# Designing a minibinder for the loop and sheet of RsfS

A leucine projects from a surface loop of RsfS, the ribosomal silencing factor of Natranaerobius, offering a binder a nonpolar knob to enclose. Beside it lie two isoleucines, a patch of β-sheet and an acidic rim.

Target sequence: MQDSLQLAKNIAKKLDDKKGKDIVLLKVKDITLIADYFVIVTGTSTTHIQSLAENLISSLKEEDDFSPLHKEGLAEGNWILLDYDSVLVHIFLEDTREFYNLERLWGEAEEITL

Starting binder, 93 residues: MSYMGFLMIIFVVFLPILKAKTKEEFLELADEMKEALREAPDDPRLPKRVIRNLDRYIKKKEKDPDVDEEKLELLKELKDDLEEIYEERFGNQ

Computed backbone of the complex, before any changes:
């Protein structure tokens, strides 16, 4: 089984390959109980963030036979959550990301350099 | 409550629990986490993850020579309470 950091980095690379913007990887292990890492990315449109999510889901299914435990926000296309157990992927439109600013809420988290 | 709502509550309360300066402060914050589990979505996987990750944290801290022993014991009590709530909600599934 791929460790959680390796999974998070793989997810970040796949989002980057599909032109995800401003990708941030936060280590949240030991400061929250919901995941080991957040991967946060911005897309340019509702269609783009939906495509980022769908391409990521398909890629991890094809390569690792790994599907998300939960998907939320896909139809609305403002903030999409993909739950990969140890990694939570947050795909935002830019204005929605600025409004919620998860990085500032989690000021104790280490940002992993990609 | 919603899946995302549950994640946000757990996300925001755990670090303050770890930073609590008094037992009373700890218990108030712990109670928020317990209520979140009582009202969690009908998907047992997310509460189970929360308990698993708390157990992992406790086990890591048991090996830390500088650990606050009182807080470690309170965390163990919290885990026991969360397991009881989990069994009440999901034990027949």
């Amino acid at each position: 089984m791929q460790d959680s950091l390796q999974l998070a980095k793989n997810i970040a690379k796949k989002l980057d390959d599909k032109k995800g913007k401003d990708i941030v990887l936060l280590k949240v292990k030991d400061i929250t109980l919901i995941a080991d890492y957040f991967v946060i990315v911005t897309g340019t449109s509702t269609t783009h963030i939906q495509s980022l999510a769908e391409n990521l889901i398909s890629s991890l299914k094809e390569e690792d036979d790994f599907s998300p435990l939960h998907k939320e926000g896909l139809a609305e296309g403002n903030w999409i959550l993909l739950d990969y157990d140890s990694v939570l992927v947050h795909i935002f439109l830019e204005d929605t990301r600025e409004f919620y600013n998860l990085e500032r809420l989690w000021g104790e988290a280490e940002e992993i350099t990609l | 409550m919603s899946y995302m709502g549950f994640l946000m509550i757990i996300f925001v309360v755990f670090l303050p629990i770890l930073k609590a300066k008094t037992k009373e402060e700890f218990l108030e914050l712990a109670d928020e986490m317990k209520e979140a589990l009582r009202e969690a979505p009908d998907d047992p996987r997310l509460p189970k993850r929360v308990i698993r990750n708390l157990d992992r944290y406790i086990k890591k801290k048991e090996k830390d020579p500088d650990v606050d022993e009182e807080k470690l014991e309170l965390l163990k009590e919290l885990k026991d309470d969360l397991e009881e709530i989990y069994e009440e909600r999901f034990g027949n599934q």

All structures and binding outcomes here are computed predictions, and none has been measured.

At the start, binder helix 1 runs from the target's sheet, where binder Y3 and M4 sit, along the target's I31–I34 loop to E108. Binder helix 3 flanks that loop and presents basic side chains to target D30, D36, D83 and D85. The projecting leucine, target L33, lies between these helices and also meets binder M33 from helix 2.

Each step edits the best binder so far, called the reference. Its edits are carried forward only if the variant ranks better.

## The central loop and its acidic rim

Step 1, L7→Y + F11→N + K19→N + R49→Y, ranks far worse than the starting design. The variant has no reliable placement, so only the old contacts offer clues. Binder L7 and F11 cover target I34, K19 pairs with target E108, and R49 forms salt bridges with target D83 and D85. Giving up nonpolar cover and charge pairing together is a plausible cause.

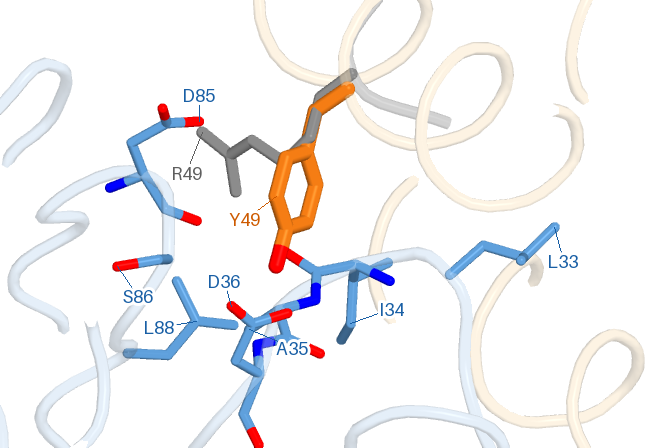
R49→Y overlaid on the reference pose near target I34, D36 and D85, with the old side chain gray, the new one orange and target residues blue. Only one of the repeated predictions is pictured each time, with dashes for its possible hydrogen bonds; only those that persist from model to model count as bonds in the text.

In step 2, M4→R + R49→A + R56→Q + K60→R gives a much lower predicted affinity, with no dependable bound structure. Arginine brings charge to where binder M4 lies against target W79 and L81. The edits at 49 and 56 remove partners for target D83, D85 and D36, a loss that keeping a positive charge near target D30 probably cannot offset.

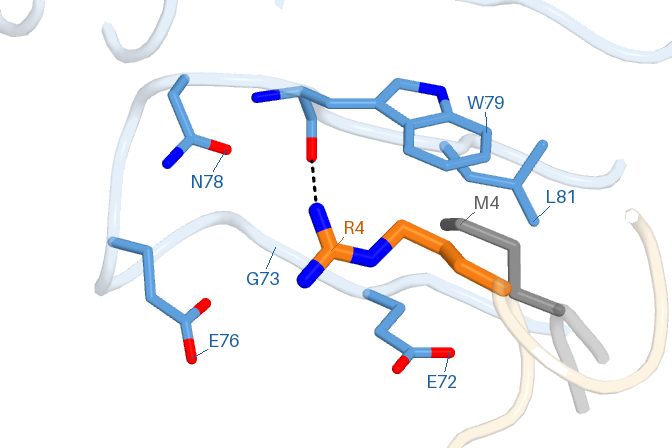
M4→R beside target E72, W79 and L81.

Step 3 tries V12→I + L18→N + R49→Y and also ranks far worse, its docking uncertain. Binder V12 has no lasting contact and L18 only grazes target D30, so suspicion falls on position 49. Tyrosine cannot reproduce arginine's salt bridges, although asparagine at 18 could also weaken helix 1.

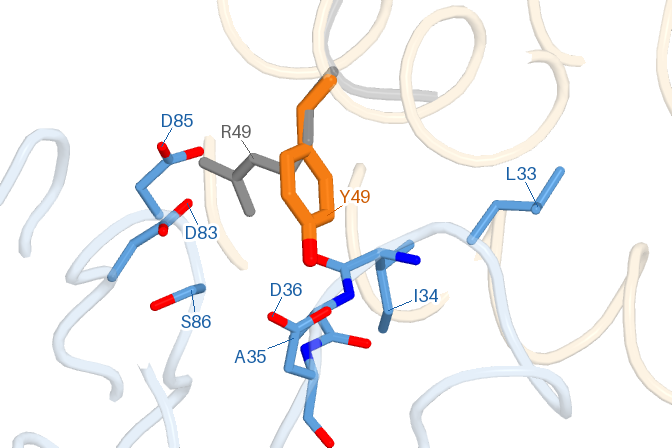
R49→Y superimposed on the reference pose, with target I34, D83 and D85.

With F11→A + L18→R + K19→H + K60→M, step 4 ranks better and becomes the reference. Binder R18 now hydrogen-bonds to the backbone of target D30, lies along target I31 and forms a salt bridge with target E108, while H19 holds that glutamate by a hydrogen bond. Binder A11 loses target F38 but still meets target T32, I34 and W106, and M60 trades a salt bridge for simple packing against target D30.

Elsewhere, binder L15 loosens from target I31 and E108, and R49 loses its bond to the target D85 backbone. The new arginine is the likeliest source of the gain, but its effect is not isolated.

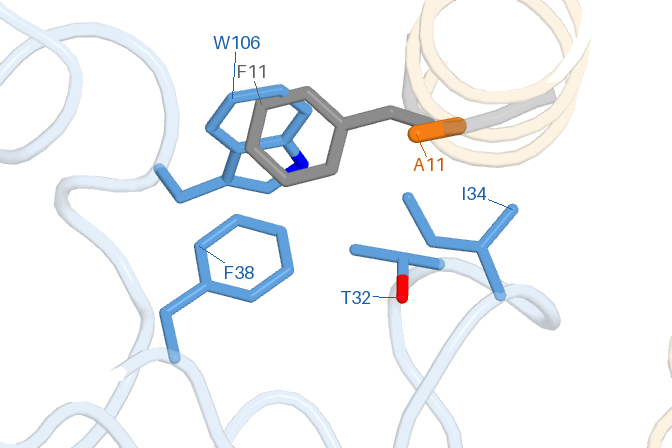
F11→A among target T32, I34, F38 and W106.

## Helix 1, from the sheet to target E108

Predicted affinity falls sharply in step 5, Y3→M + L15→Y + M33→Q. Methionine at binder position 3 stays by target H70 and reaches E72, but gives up tyrosine's packing on target L81 and hydrogen bond to D83. Binder Q33 hardly reaches target L33, and I10 slips off it too. New hydrogen bonds, including binder Y15 to target E108 and binder D43 to target H70, apparently do not repay these losses.

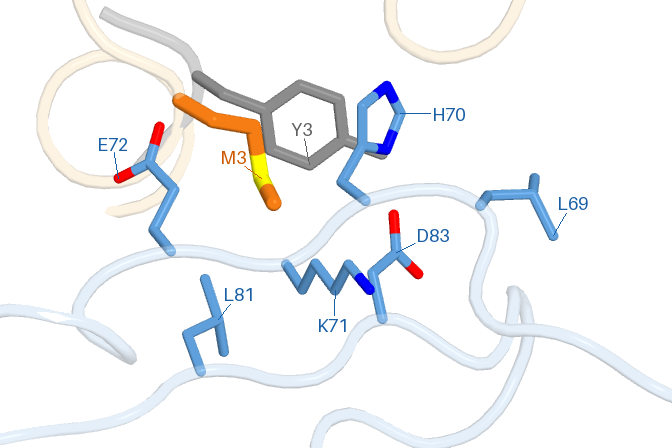
Y3→M next to target H70, E72, L81 and D83.

Step 6, M4→H + R18→Y + M60→Y, ranks far below the reference and yields no trustworthy complex. Histidine is more polar and less pliable than methionine, so it may fit poorly over target W79 and L81. Tyrosine at 18 removes the charge facing target E108, and tyrosine at 60 adds bulk near target D30.

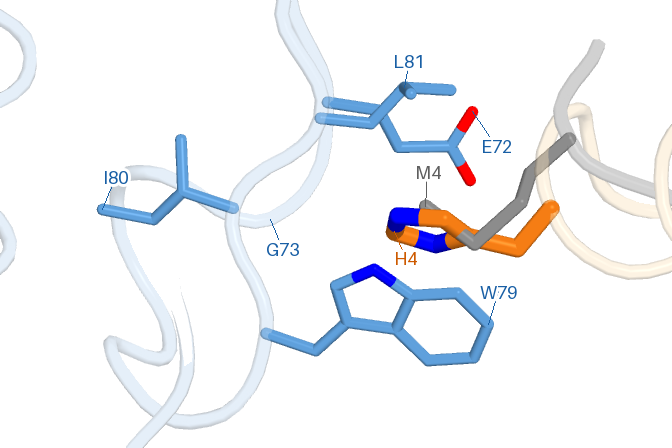
M4→H with target E72, W79 and L81.

For step 7, I10→T + L15→R + R52→Y, predicted affinity is lower. Binder I10 covers target L33 and I34, whereas the smaller threonine only brushes I34. Binder R15 gains a salt bridge to target E108, but Y52 abandons the one to target D85, and L7 leaves target L88. Another partner for an already paired glutamate seems worth less than what is lost.

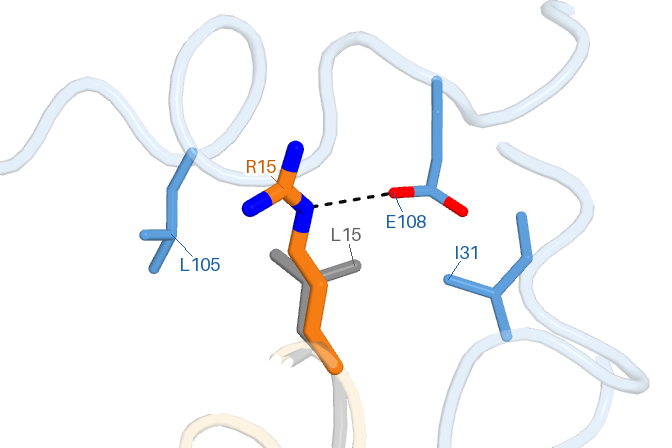
L15→R near target I31, L105 and E108.

## Helix 3 along target L69 and the central loop

Step 8 combines L7→D + R18→E + R45→Y + V50→L and ranks far worse. No binding mode is predicted with confidence. In the reference arrangement, binder D7 would put a charge against nonpolar target I34 and L88, and E18 would repel target E108. Either could mask the effects of changing binder R45 at target L69 or enlarging V50 at target L33.

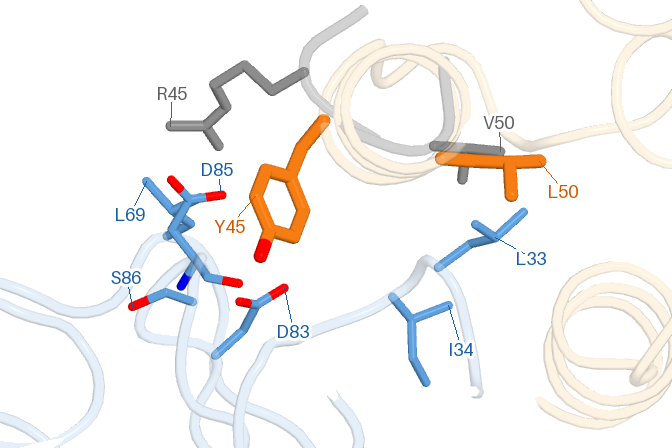
R45→Y + V50→L laid over the reference pose, with target L33, I34, L69 and D83.

S2→T + R45→L + L46→E, step 9, lowers predicted affinity greatly. Binder L45 loses both the packing and the backbone hydrogen bond that arginine makes with target L69. Binder E46 places a negative charge near target D83, which is probably repulsive, and R49 stops packing against target I34. Added hydrogen bonds to target E72 and the D85 backbone do not rescue the variant.

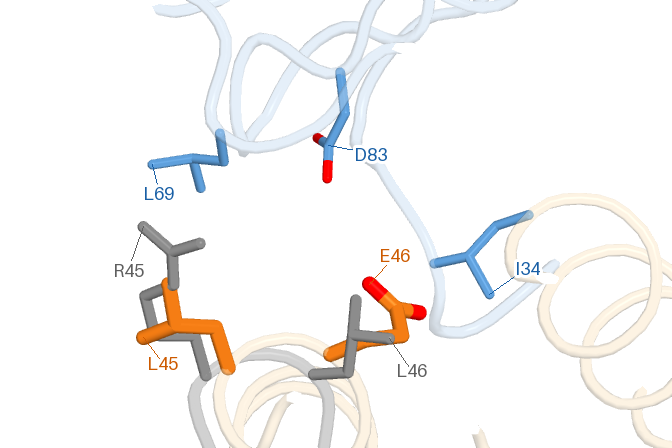
R45→L + L46→E beside target I34, L69 and D83.

Step 10, F14→W + R45→V + N53→F, again ranks far worse. Binder W14 keeps target T32 and L33 but loses I31, as does the packing of binder R18. Binder F53 spreads over target L33, I34 and A35, yet cannot make asparagine's hydrogen bond to the L33 backbone, and V45 scarcely reaches target L69. Larger rings appear to be a poor exchange for close fit and backbone bonds.

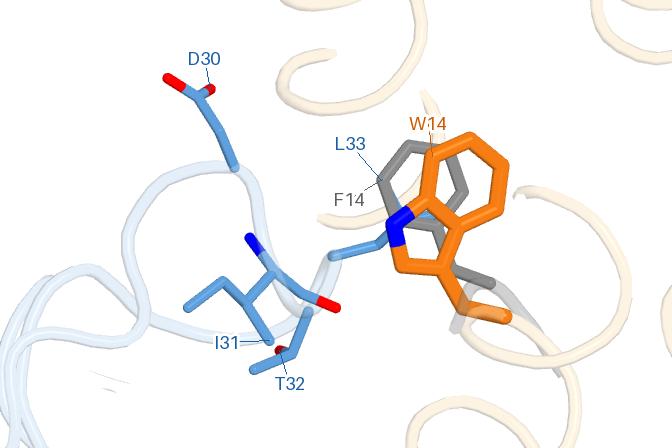
F14→W against target D30, I31, T32 and L33.

## Helix 1 and the binder's loops

In step 11, I9→T + A20→S + A40→G ranks better, and all three edits pass into the reference. None of these binder positions, one in helix 1 and two in loops, has a steady target contact before or after. The contacts do not explain the gain.

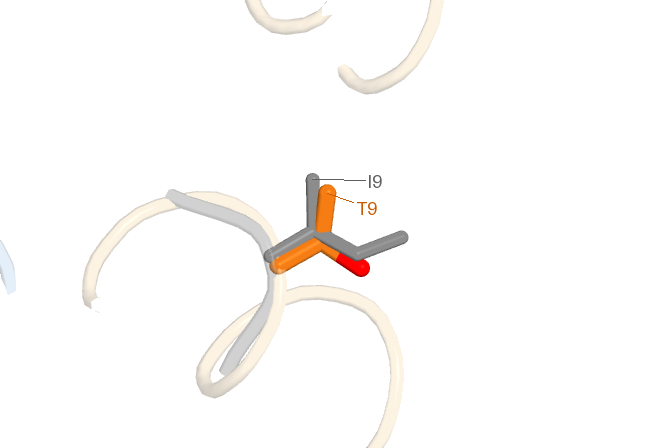
I9→T, with no target residue close enough to show.

## The aspartate rim and the nonpolar patches

Step 12 makes H19→N + R49→M + R56→K, and predicted affinity is far lower. Binder M49 still rests on target I34 but loses the bond to its backbone and the salt bridges to target D83 and D85. Binder K56 keeps its charge yet no longer engages target D30 or D36, and N19 lets go of target E108. Packing alone seems unable to replace this polar network.

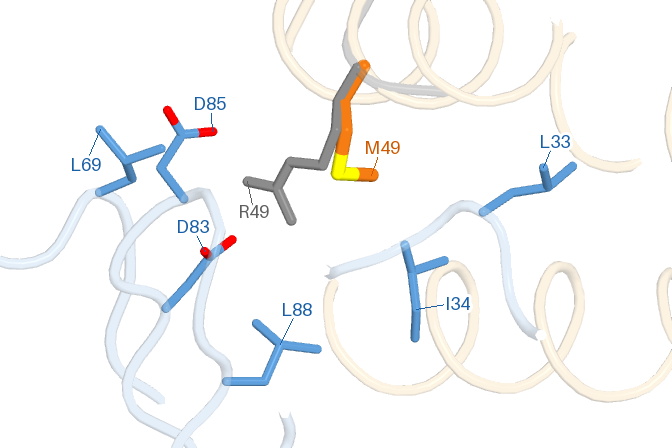
R49→M near target I34, D83, D85 and L88.

Step 13, S2→I + L7→P + R56→F, ranks much worse, leaving the binder's position unresolved. Proline lacks a backbone NH and probably distorts helix 1 where L7 meets target I34. Phenylalanine at 56 removes a like charge near target K29, but also the pairing with target D30 and D36. Binder S2 has little contact to lose.

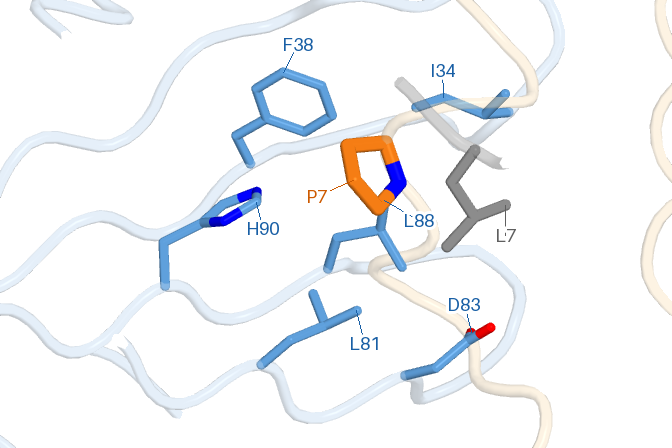
L7→P mapped onto the reference pose, among target I34, F38, L81 and L88.

M4→L + R18→I + H19→K + Y57→M ranks worse in step 14. Binder L4 retains only target W79, losing E72 and L81, which suggests that methionine's longer, unbranched chain suits the sheet. Binder I18 makes no lasting contact, though K19 takes over the salt bridge to target E108 and L15 meets target I31, perhaps limiting the damage. Binder M57 stays on target D30 while M60 leaves it.

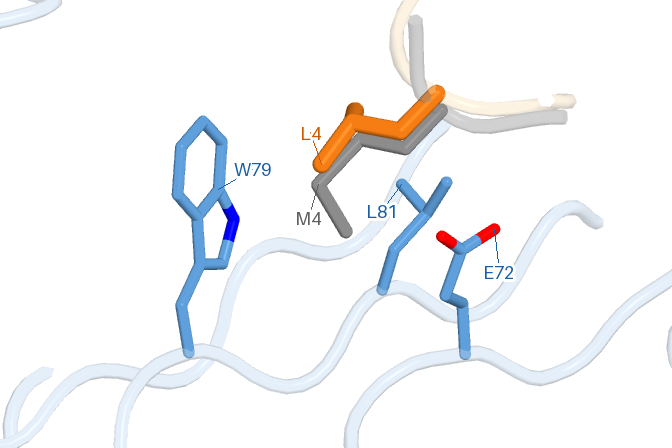
M4→L over target E72, W79 and L81.

Step 15, Y3→A + F14→Y + Y57→L, has lower predicted affinity. Binder Y14 and L57 touch the same target residues as their predecessors. The clearer change is at A3, which gains a backbone bond to target E72 but loses target D83, while binder R45 loses its bond to target L69. The parallel with step 5 suggests a role for the tyrosine's hydroxyl at position 3.

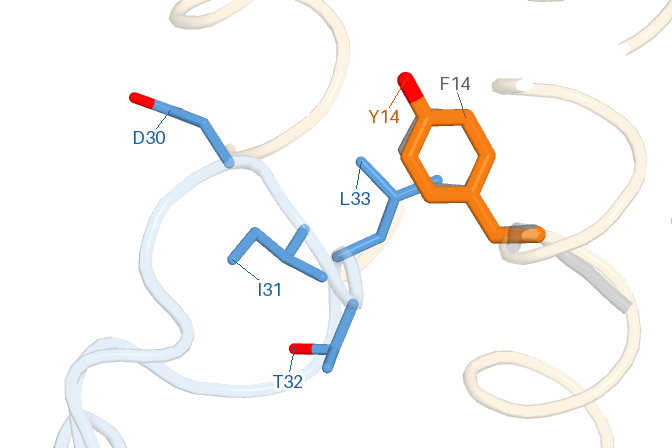
F14→Y alongside target I31, T32 and L33.

In step 16, R45→W + R49→K + R56→L ranks far worse and cannot be placed reliably. The three binder arginines normally bond to the target backbone at L69 and I34 or pair with the rim aspartates. Lysine preserves the charge at 49 but lacks arginine's broad hydrogen-bonding head, though the accompanying edits prevent judging it alone.

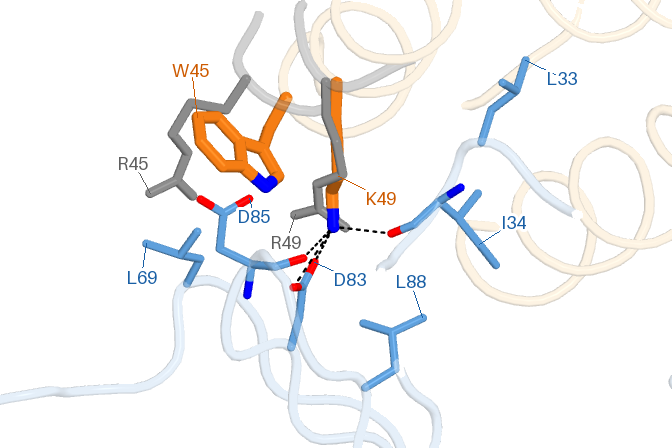
R45→W + R49→K with target I34, L69, D83 and D85.

## The target D30 edge and the binder's framework

Step 17, V12→I + R18→M + V50→Y + Y57→W, gives far lower predicted affinity and no settled complex. Methionine cannot supply binder R18's salt bridge to target E108 or its backbone hydrogen bond, which in this reference goes to target I31. Tyrosine at 50 may also crowd target L33, and tryptophan adds bulk beside target D30.

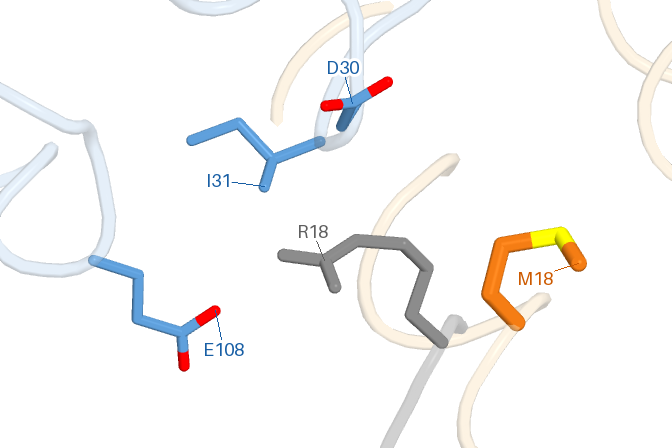
R18→M beside target D30, I31 and E108.

Step 18, V13→I + E69→Q + Y86→K, gives higher predicted affinity and becomes the reference. Binder position 13 in helix 1 and positions 69 and 86 in helix 4 have no steady target contact in either form. The more positive net charge might suit an acidic target, but no direct contact accounts for the result.

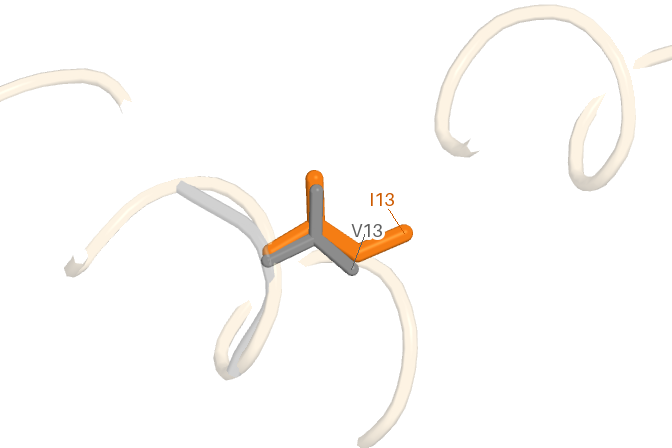
V13→I, with no target residue near enough to be drawn.

With L7→A + F14→Y + R56→L + Y57→L, step 19 ranks far worse, and its bound arrangement is uncertain. The edits at 14 and 57 preserve their contacts in step 15, which points tentatively to the other two. Alanine offers less cover for target I34 and L88, and leucine at 56 cannot pair with target D30 or D36.

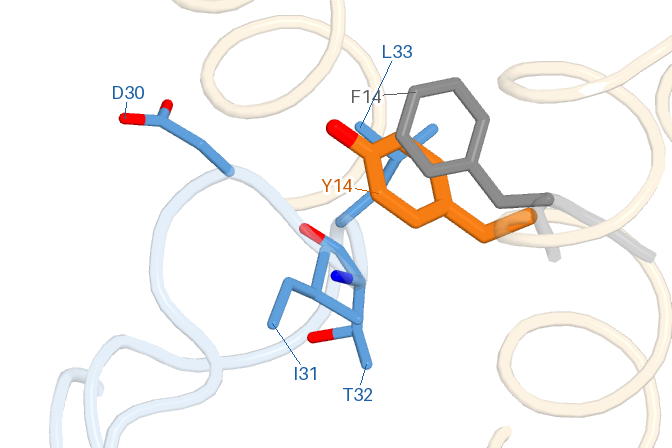
F14→Y overlaid on the reference pose, by target D30, I31, T32 and L33.

## The whole interface

The best design comes from step 18 and ranks far better than the start, with a confidently predicted interface. It carries I9→T + F11→A + V13→I + L18→R + K19→H + A20→S + A40→G + K60→M + E69→Q + Y86→K.

Final binder: MSYMGFLMTIAVIFLPIRHSKTKEEFLELADEMKEALREGPDDPRLPKRVIRNLDRYIKMKEKDPDVDQEKLELLKELKDDLEEIKEERFGNQ

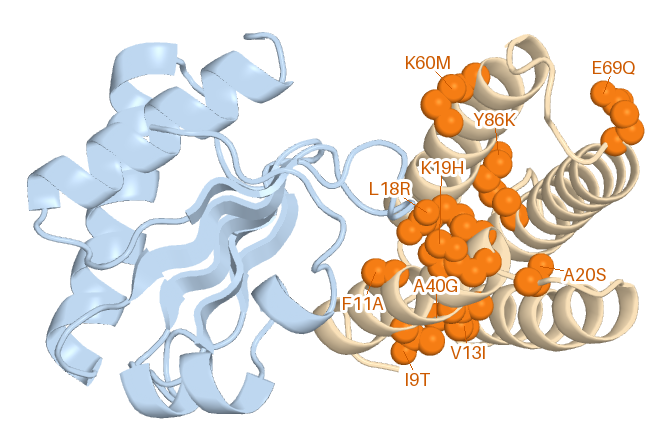
The final complex, with the target pale blue, the binder pale orange and side chains that differ from the start as orange spheres.

Because every step bundles edits, preferences at single positions are inferences. The predictions favor a close nonpolar wrap around the target's I31–I34 loop, built from binder L7, I10, F14, M33, V50 and L54, with N53 bonding to the loop's backbone. Alanine suffices at binder position 11. Over the target's sheet, they favor a flexible methionine at 4 and a tyrosine at 3 that reaches target D83.

Around this core, the predictions favor arginines: binder R49 for target D83 and D85, R52 for target D85, R56 for target D30 and D36, R45 for the target L69 backbone, and R18 for target E108 and the loop backbone. Every variant that replaces binder R45, R49 or R56 ranks far worse, whereas position 60 can do without its charge. The predictions disfavor charge or proline in the nonpolar face of helix 1, acidic side chains facing target D83 or E108, and bulkier rings crowded around target L33.